Reading mutations in a minibinder against a bacterial metal-dependent hydrolase

A histidine, clustered with others of its kind as is typical of metal sites, marks the surface of interest on this bacterial metal-dependent hydrolase. The binder is an 80-residue helical minibinder.

Target sequence: MDKRYPIGNFDYEKDHDLNDTEMYIKQIKELPSKVRVLVSELSEEQLNTPYRENGWSPVQVIHHLGDSHLNSLCRFKLAMTEENPTIRPYNEAAWAVLGDYELMSVEEGLNFLEAVHLKWIAIFKTIKKDDWKRTFQHPESGINYKLINALAMYAWHGNHHLAHIELVR

Starting binder: MSSSRRRSGWSPEDRKAARAFARRFARALEESDSDGRKPLFAEFKRYSKELKEVIVEVYQEEAGDDVEEYNFQLGRAAAQ

The two are predicted to dock like this:
Amino acid sequence: MDKRYPIGNFDYEKDHDLNDTEMYIKQIKELPSKVRVLVSELSEEQLNTPYRENGWSPVQVIHHLGDSHLNSLCRFKLAMTEENPTIRPYNEAAWAVLGDYELMSVEEGLNFLEAVHLKWIAIFKTIKKDDWKRTFQHPESGINYKLINALAMYAWHGNHHLAHIELVR
Amino acid sequence: MSSSRRRSGWSPEDRKAARAFARRFARALEESDSDGRKPLFAEFKRYSKELKEVIVEVYQEEAGDDVEEYNFQLGRAAAQ
């Protein structure tokens, strides 16, 4: 098993069907509680053990989920309020070594993730069917990302990192 | 589809070329060089669909978690 992709790769070629939005939203909605339950079963040593050689620890994964999904929340709102806005990418690895990853407790990281998801889900519930086709653009690739494709990717992304935390148990 | 096609359709030469591209892309990320990455995306887009798929797989195998956004960008670009 490849520990970097414990649930496999995201399917970039799949036509993400607008009829599947409720399934993806449900996966995203349930993620923070699944992370909290899993983390409650880990020792302090396990929380600080990388899930693979040169990988992230569960503490880093928790904070990364918060950062990643906060950035995505902003991208959804930009796409809902502007026509194909250009988003700002960020350096995940550089963020994961900033001081907040150590100064915040695990409980604070879980609370942040839950708050981000609470607001994110509220945004999703207001997106009308035709608005799921709205896009944002990554400035370096020039790729336009439909919100339905982003939704599917972030449902996978949450489960992907949940599986990383599972690997240290 | 992806794992079966990966095993049967990819030569050592294709994997070598894909690894060379992946290393160039990773270096551009390490240097925080947006100007270096844009031409690499332009080059990538000109490759055949088959080579793009090899590059995405090799890059995901080599790059690790700390470049997730660019893993997704390359994967999406390969799908177009």

That histidine is the target's His157, which lies with His64 and His161 against the binder's fourth helix. Nothing here is measured in a lab: structures and outcomes alike are computed. Each mutant is made from, and compared with, the best binder so far, called the working design. Mutations always refer to binder residues.

1. Q: Does Gln73 to Glu raise, lower or preserve predicted binding? A: It raises it, and this mutant becomes the working design. In helix 4, Gln73 hydrogen-bonds to the target's His138 and Ser141. Glu still rests against both, but bonds to Ser141 and Tyr145, while the binder's Glu69 and Arg76 each give up a hydrogen bond. A carboxylate may suit this patch of hydroxyl groups and histidine.

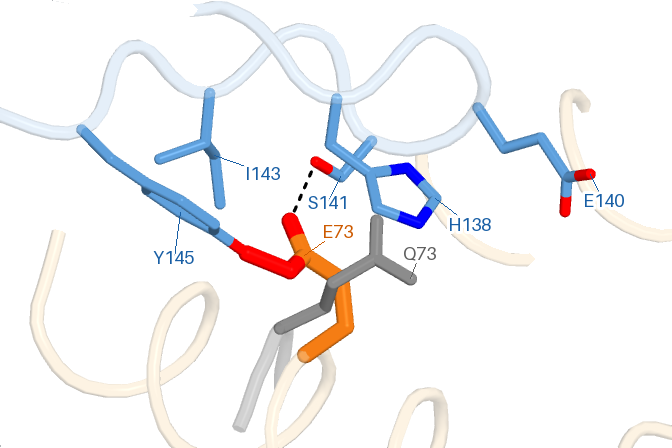
Gln73 to Glu, with the old side chain gray, the new one orange, and target residues including His138, Ser141 and Tyr145 blue. Here and below, any dashes link polar atoms that lie close in one sampled model; a bond that most other predictions lack is treated as absent in the text.

2. Q: What happens to binding with Phe72 to Leu and Glu73 to Asp? A: It is predicted to get much weaker, with no reliable placement of the binder. In helix 4, Phe72 lies against the target's Tyr12, Met153, Trp156 and His157, and Glu73 reaches its Ser141 and Tyr145. Smaller side chains may underfill the aromatic pocket or fall short of the hydroxyls.

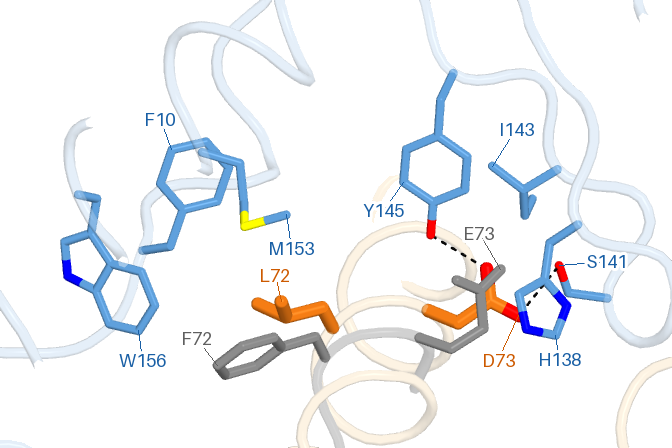
Phe72 to Leu and Glu73 to Asp, near target His138, Tyr145, Met153 and Trp156.

3. Q: What would you expect from Arg37 to Trp with Asp65 to Ser? A: Expect much weaker binding, and an uncertain complex. Arg37 in helix 2 forms a salt bridge with the target's Glu140. Asp65, in the loop before helix 4, pairs with the target's Arg52 and hydrogen-bonds to its Tyr51 and the backbone of Trp56. Losing either charge could be responsible.

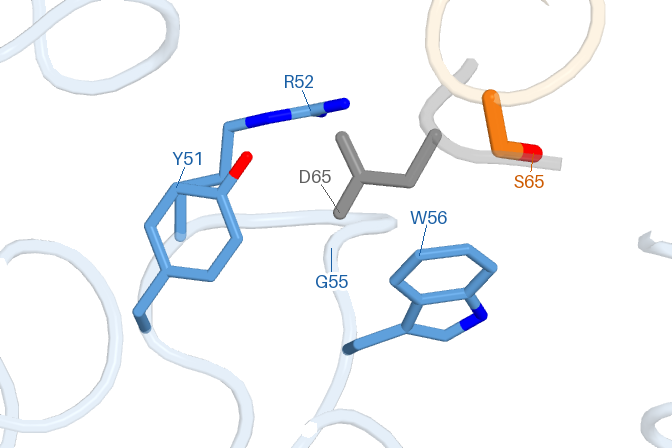
Asp65 to Ser, overlaid on the earlier pose beside target Tyr51, Arg52 and Trp56.

4. Q: Is predicted binding increased, decreased or unchanged by Lys45 to Arg with Ala79 to Ile? A: Greatly decreased, and the binder's position becomes unclear. Lys45 in helix 2 bonds to the backbone of the target's Ser141, while Ala79 in helix 4 sits against its Tyr12 and Glu13. Either site may lack room for a bulkier group.

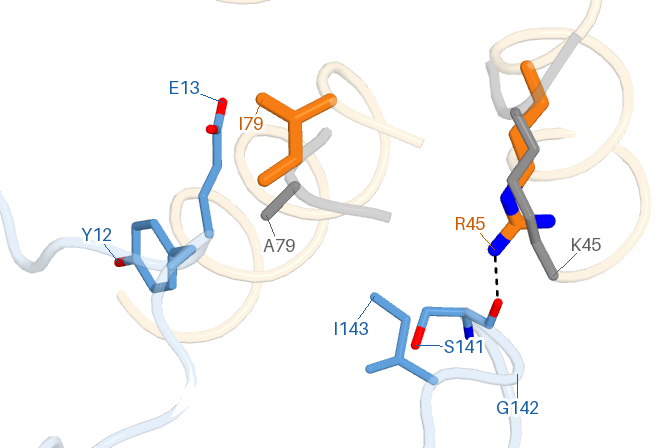
Lys45 to Arg and Ala79 to Ile, with target Tyr12, Glu13 and Ser141.

5. Q: Does Phe41 to Ser raise, lower or preserve modelled binding? A: It lowers it sharply, leaving no trustworthy complex. Phe41 in helix 2 covers the target's Glu140 and Ser141. This mutation comes alone, so the loss belongs to it. A small polar serine probably cannot replace the broad surface that the ring lays on this loop.

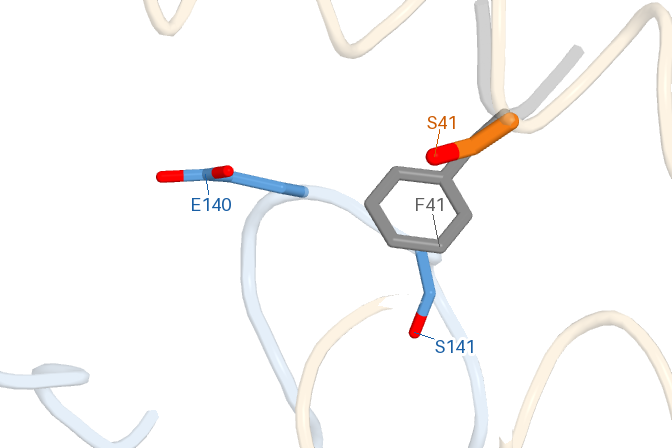
Phe41 to Ser, overlaid on the earlier pose beside target Glu140 and Ser141.

6. Q: What happens if we go with Glu62 to Asn, Glu69 to His and Ala79 to Val? A: Predicted binding gets far weaker, with no settled arrangement. Glu62 in helix 3 only grazes the target's Arg4, but Glu69 in helix 4 forms a salt bridge with its Arg75. Losing that pair is a plausible cause, although a branched residue at binder position 79 could also crowd the target's Tyr12.

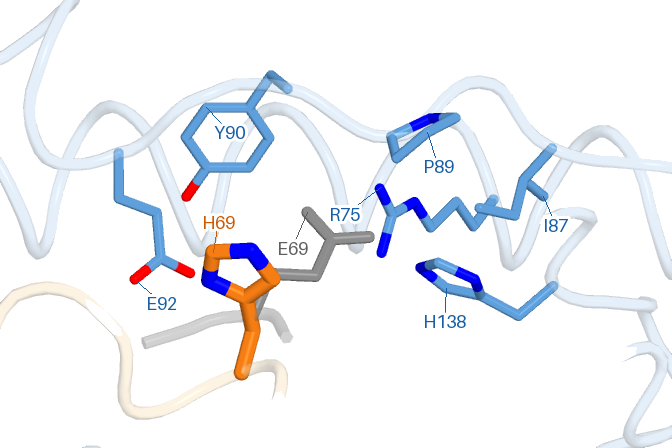
Glu69 to His, among target Arg75, Pro89, Glu92 and His138.

7. Q: What would you expect if Ala77 to Tyr were applied? A: Expect weaker binding. Ala77 in helix 4 hardly reaches the target's Ile143, whereas Tyr leans on it and bonds to the backbone of the target's Ser141. The binder's Glu69 and Arg76 regain hydrogen bonds, but its Lys45 and Gln60 lose bonds and its Gln80 leaves Ile143. The ring seems to displace existing contacts in making its own.

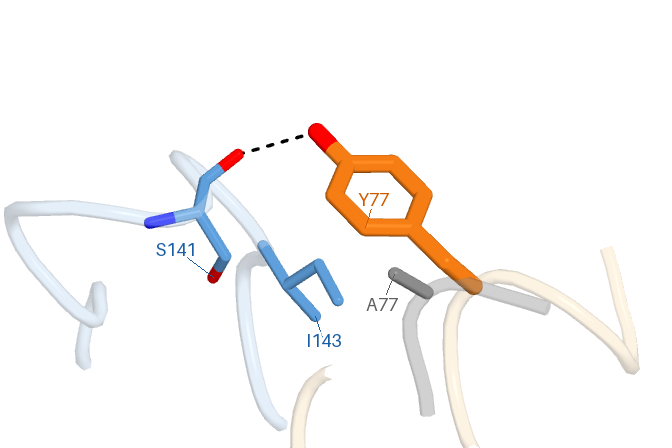
Ala77 to Tyr, beside target Ser141 and Ile143.

8. Q: How would you classify the effect of Ala63 to Lys, Asp65 to Phe and Tyr70 to Arg? A: Predicted binding is greatly decreased, with no dependable structure. Loop residue Ala63 makes little contact, but Phe cannot keep Asp65's salt bridge to the target's Arg52. Helix 4 also loses Tyr70, which lies on the target's Pro89 and His138 and bonds to its Glu140. These effects cannot be separated.

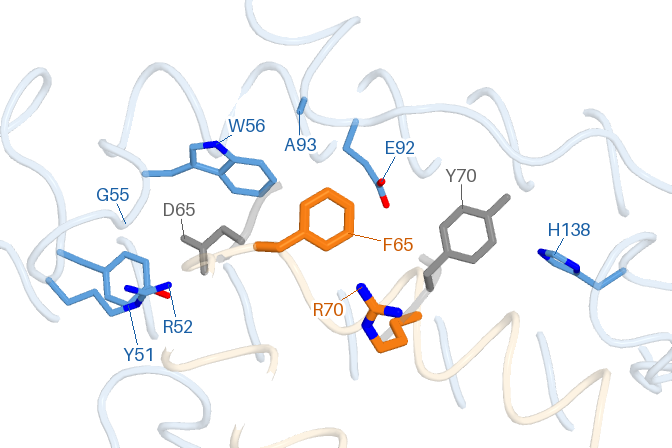
Asp65 to Phe and Tyr70 to Arg, overlaid on the earlier pose with target Arg52, Trp56 and His138.

9. Q: Do Glu53 to Trp and Asp66 to Gly raise, lower or preserve predicted binding? A: They raise it, and both join the working design. Glu53 in helix 3 sits near the like charge of the target's Glu13, whereas Trp lies against its Tyr12 and Glu13. In the loop, Gly66 gives up packing on the target's Ala93 but keeps their backbone hydrogen bond. Trading repulsion for aromatic contact probably helps, though glycine's flexibility may contribute.

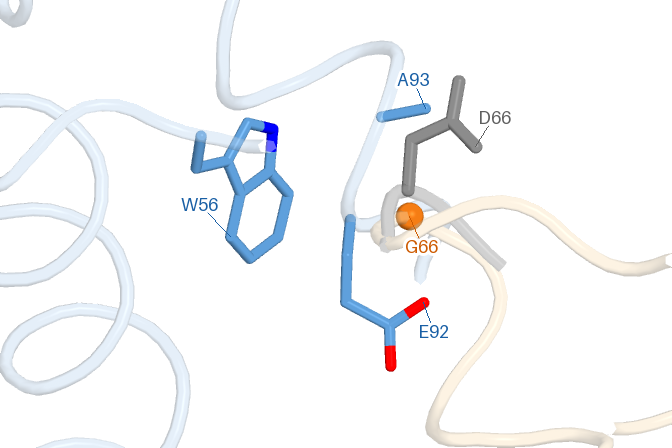
Asp66 to Gly, near target Trp56, Glu92 and Ala93.

10. Q: What happens to binding with Gly66 to Asp and Glu73 to Gln? A: It is predicted to get weaker. Asp66 restores packing on the target's Ala93. Gln73 keeps a hydrogen bond to the target's Ser141 and gains one to Tyr145, but no longer packs against Ser141, and the binder's Glu69 slips off target His138. These mixed changes do not clearly explain the loss.

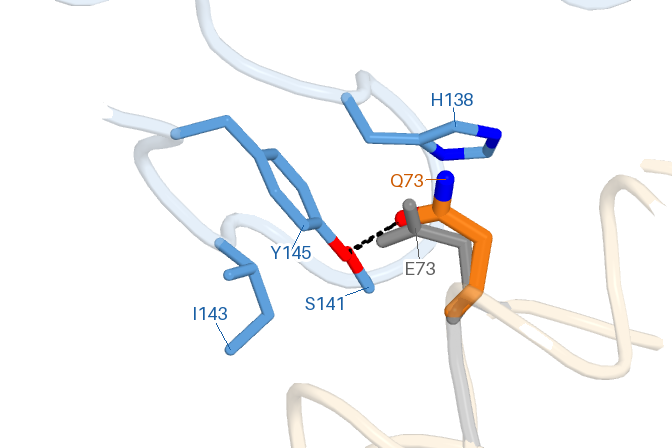
Glu73 to Gln, with target His138, Ser141, Ile143 and Tyr145.

11. Q: What would you expect from Ala63 to Ser, Glu68 to Asp and Arg76 to Ala? A: Expect stronger binding, and all three are carried forward. Loop position 63 stays marginal. In helix 4, Asp68 keeps the hydrogen bonds to the target's His64, His157 and His161, and adds packing on His157 and a backbone bond to Glu92. Ala76 sheds arginine's contacts except for touching the target's Tyr145, while the binder's Val67, Asn71 and Glu73 gain hydrogen bonds and its Gln60 and Gly66 lose backbone ones. Shorter side chains may let the helix settle closer, but no single mutation can be credited.

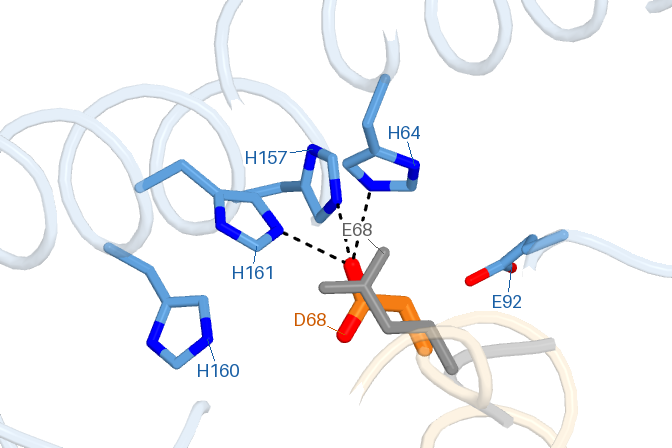
Glu68 to Asp, among target His64, Glu92, His157, His160 and His161.

12. Q: Is computed binding increased, decreased or unchanged by Gln60 to Glu with Asn71 to Ser? A: Greatly decreased, and the binder cannot be placed with confidence. Gln60 in helix 3 rests on the target's Tyr5 and bonds to its Asn9, while Asn71 in helix 4 bonds to that same Tyr5. The added charge or the shorter serine could upset this polar network.

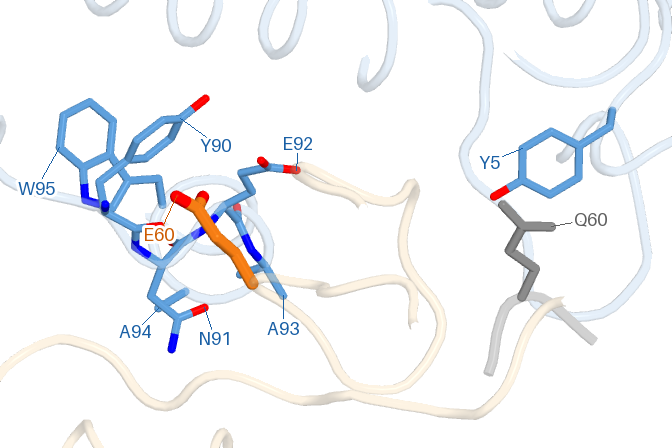
Gln60 to Glu, overlaid on the earlier pose with target residues including Tyr5, Glu92 and Trp95.

13. Q: Does Val67 to Thr raise, lower or preserve predicted binding? A: It roughly preserves it, and the working design keeps Val. Both residues hydrogen-bond to the target's Glu92 through the loop's backbone, which probably explains why a similarly shaped side chain makes little difference.

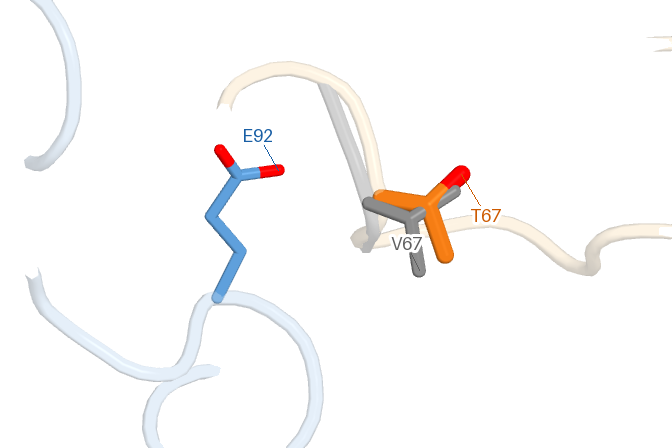
Val67 to Thr, beside target Glu92.

14. Q: What happens if we go with Glu31 to Asp, Gln60 to Glu and Asn71 to Ser? A: Predicted binding gets far weaker, again without a credible complex. Glu31 in helix 1 has no lasting contact with the target, and shortening it does not rescue the two mutations near the target's Tyr5.

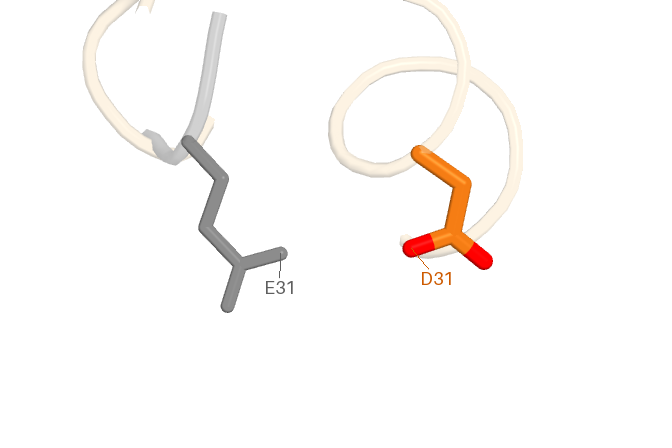
Glu31 to Asp, overlaid on the earlier pose, with no target residue near enough to draw.

15. Q: What would you expect from Lys38 to Phe with Phe41 to Leu? A: Expect much weaker binding. Both helix 2 positions keep their partners, and Phe38 adds the target's Pro139. However, the binder's Ser34 loses its bond to target Glu140, and its Glu73 stops packing against target Ser141. The contacts hardly explain so large a drop. A need for the ring at position 41 would fit the serine result too, but is not isolated here.

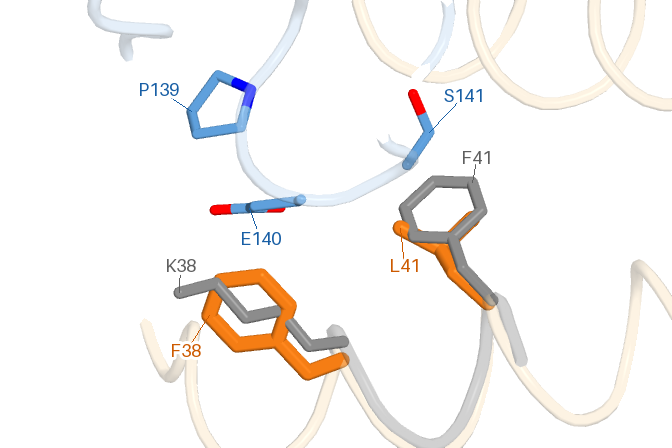
Lys38 to Phe and Phe41 to Leu, against target Pro139, Glu140 and Ser141.

16. Q: How would you classify the effect of Arg15 to Leu, Ala26 to Leu and Gln60 to Glu? A: Predicted binding is decreased. Neither helix 1 position engages the target steadily, before or after. Glu60 keeps the contacts with the target's Tyr5 and Asn9 and adds a backbone bond to Arg4, while the binder's Glu73 loses some packing, so the cause is unclear. This milder loss suggests that Asn71 to Ser contributes to the larger ones in mutants 12 and 14.

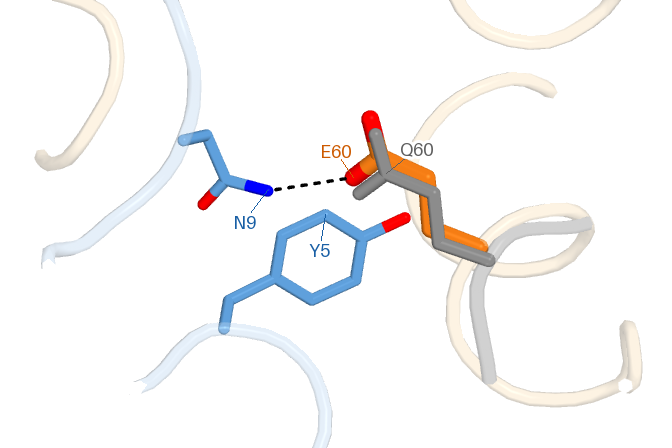
Gln60 to Glu, beside target Tyr5 and Asn9.

17. Q: Does Ser2 to Thr raise, lower or preserve modelled binding? A: It more or less preserves it, and is not adopted. Ser2, in the binder's opening loop, only brushes the target's Asp11, and Thr makes no consistent contact, so little seems to be at stake.

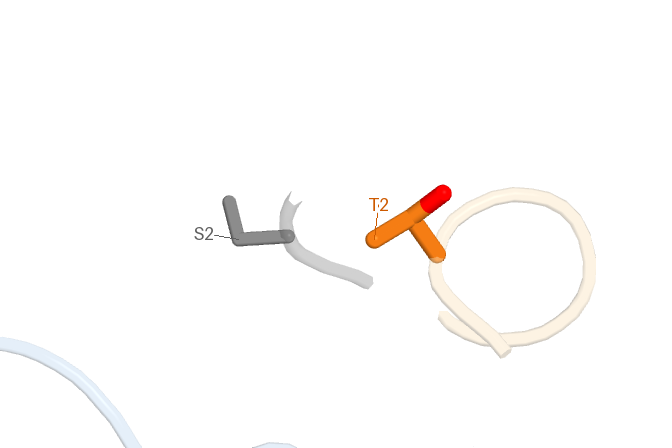
Ser2 to Thr, with the old binder overlaid on the new pose and no target residue near enough to draw.

18. Q: What happens to binding with Glu61 to Asp? A: It is predicted to stay roughly unchanged, and Glu remains. This helix 3 position keeps its backbone bond to the target's Arg4, although Asp stops packing there and lies near the like charge of the target's Asp2. The backbone contact may matter more than side-chain length.

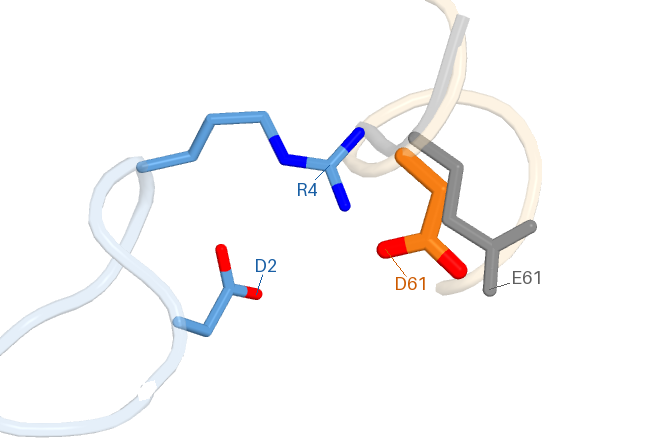
Glu61 to Asp, near target Asp2 and Arg4.

The best design overall is mutant 11, which carries Glu53 to Trp, Ala63 to Ser, Asp66 to Gly, Glu68 to Asp, Gln73 to Glu and Arg76 to Ala. Its predicted binding is far better than the starting binder's, and its interface is modelled with confidence.

Final binder: MSSSRRRSGWSPEDRKAARAFARRFARALEESDSDGRKPLFAEFKRYSKELKWVIVEVYQEESGDGVDEYNFELGAAAAQ

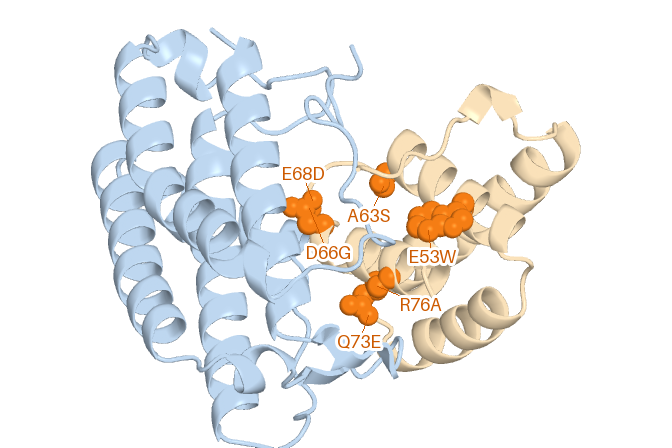
The whole final complex, with the target pale blue, the binder pale orange and side chains that differ from the start as orange spheres.

For this target, the predictions favor a binder whose fourth helix presents acids around an aromatic ring. Asp68 meets the target's histidine cluster, Glu69 pairs with its Arg75, and Glu73 bonds to its His138, Ser141 and Tyr145. Phe72 fills the target's pocket around Met153 and Trp156, while Tyr70 and Asn71 offer hydrogen bonds to its Glu140 and Tyr5. Small residues are favored at binder positions 76, 77 and 79.

Around that helix, the predictions favor Phe41 and a positive Arg37 against the target's Glu140 loop, an acidic Asp65 facing its Arg52, a neutral Gln60 by its Tyr5, and Trp53 in place of an acid beside its Glu13. Of these preferences, only Phe41, Glu73 and Ala77 rest on single mutations, and the others are inferred from combined mutations and contacts. Conservative swaps at binder positions 2, 61 and 67 appear tolerated. The predictions argue against removing interface rings, breaking salt bridges, shortening Asn71, or adding bulk near the end of helix 4.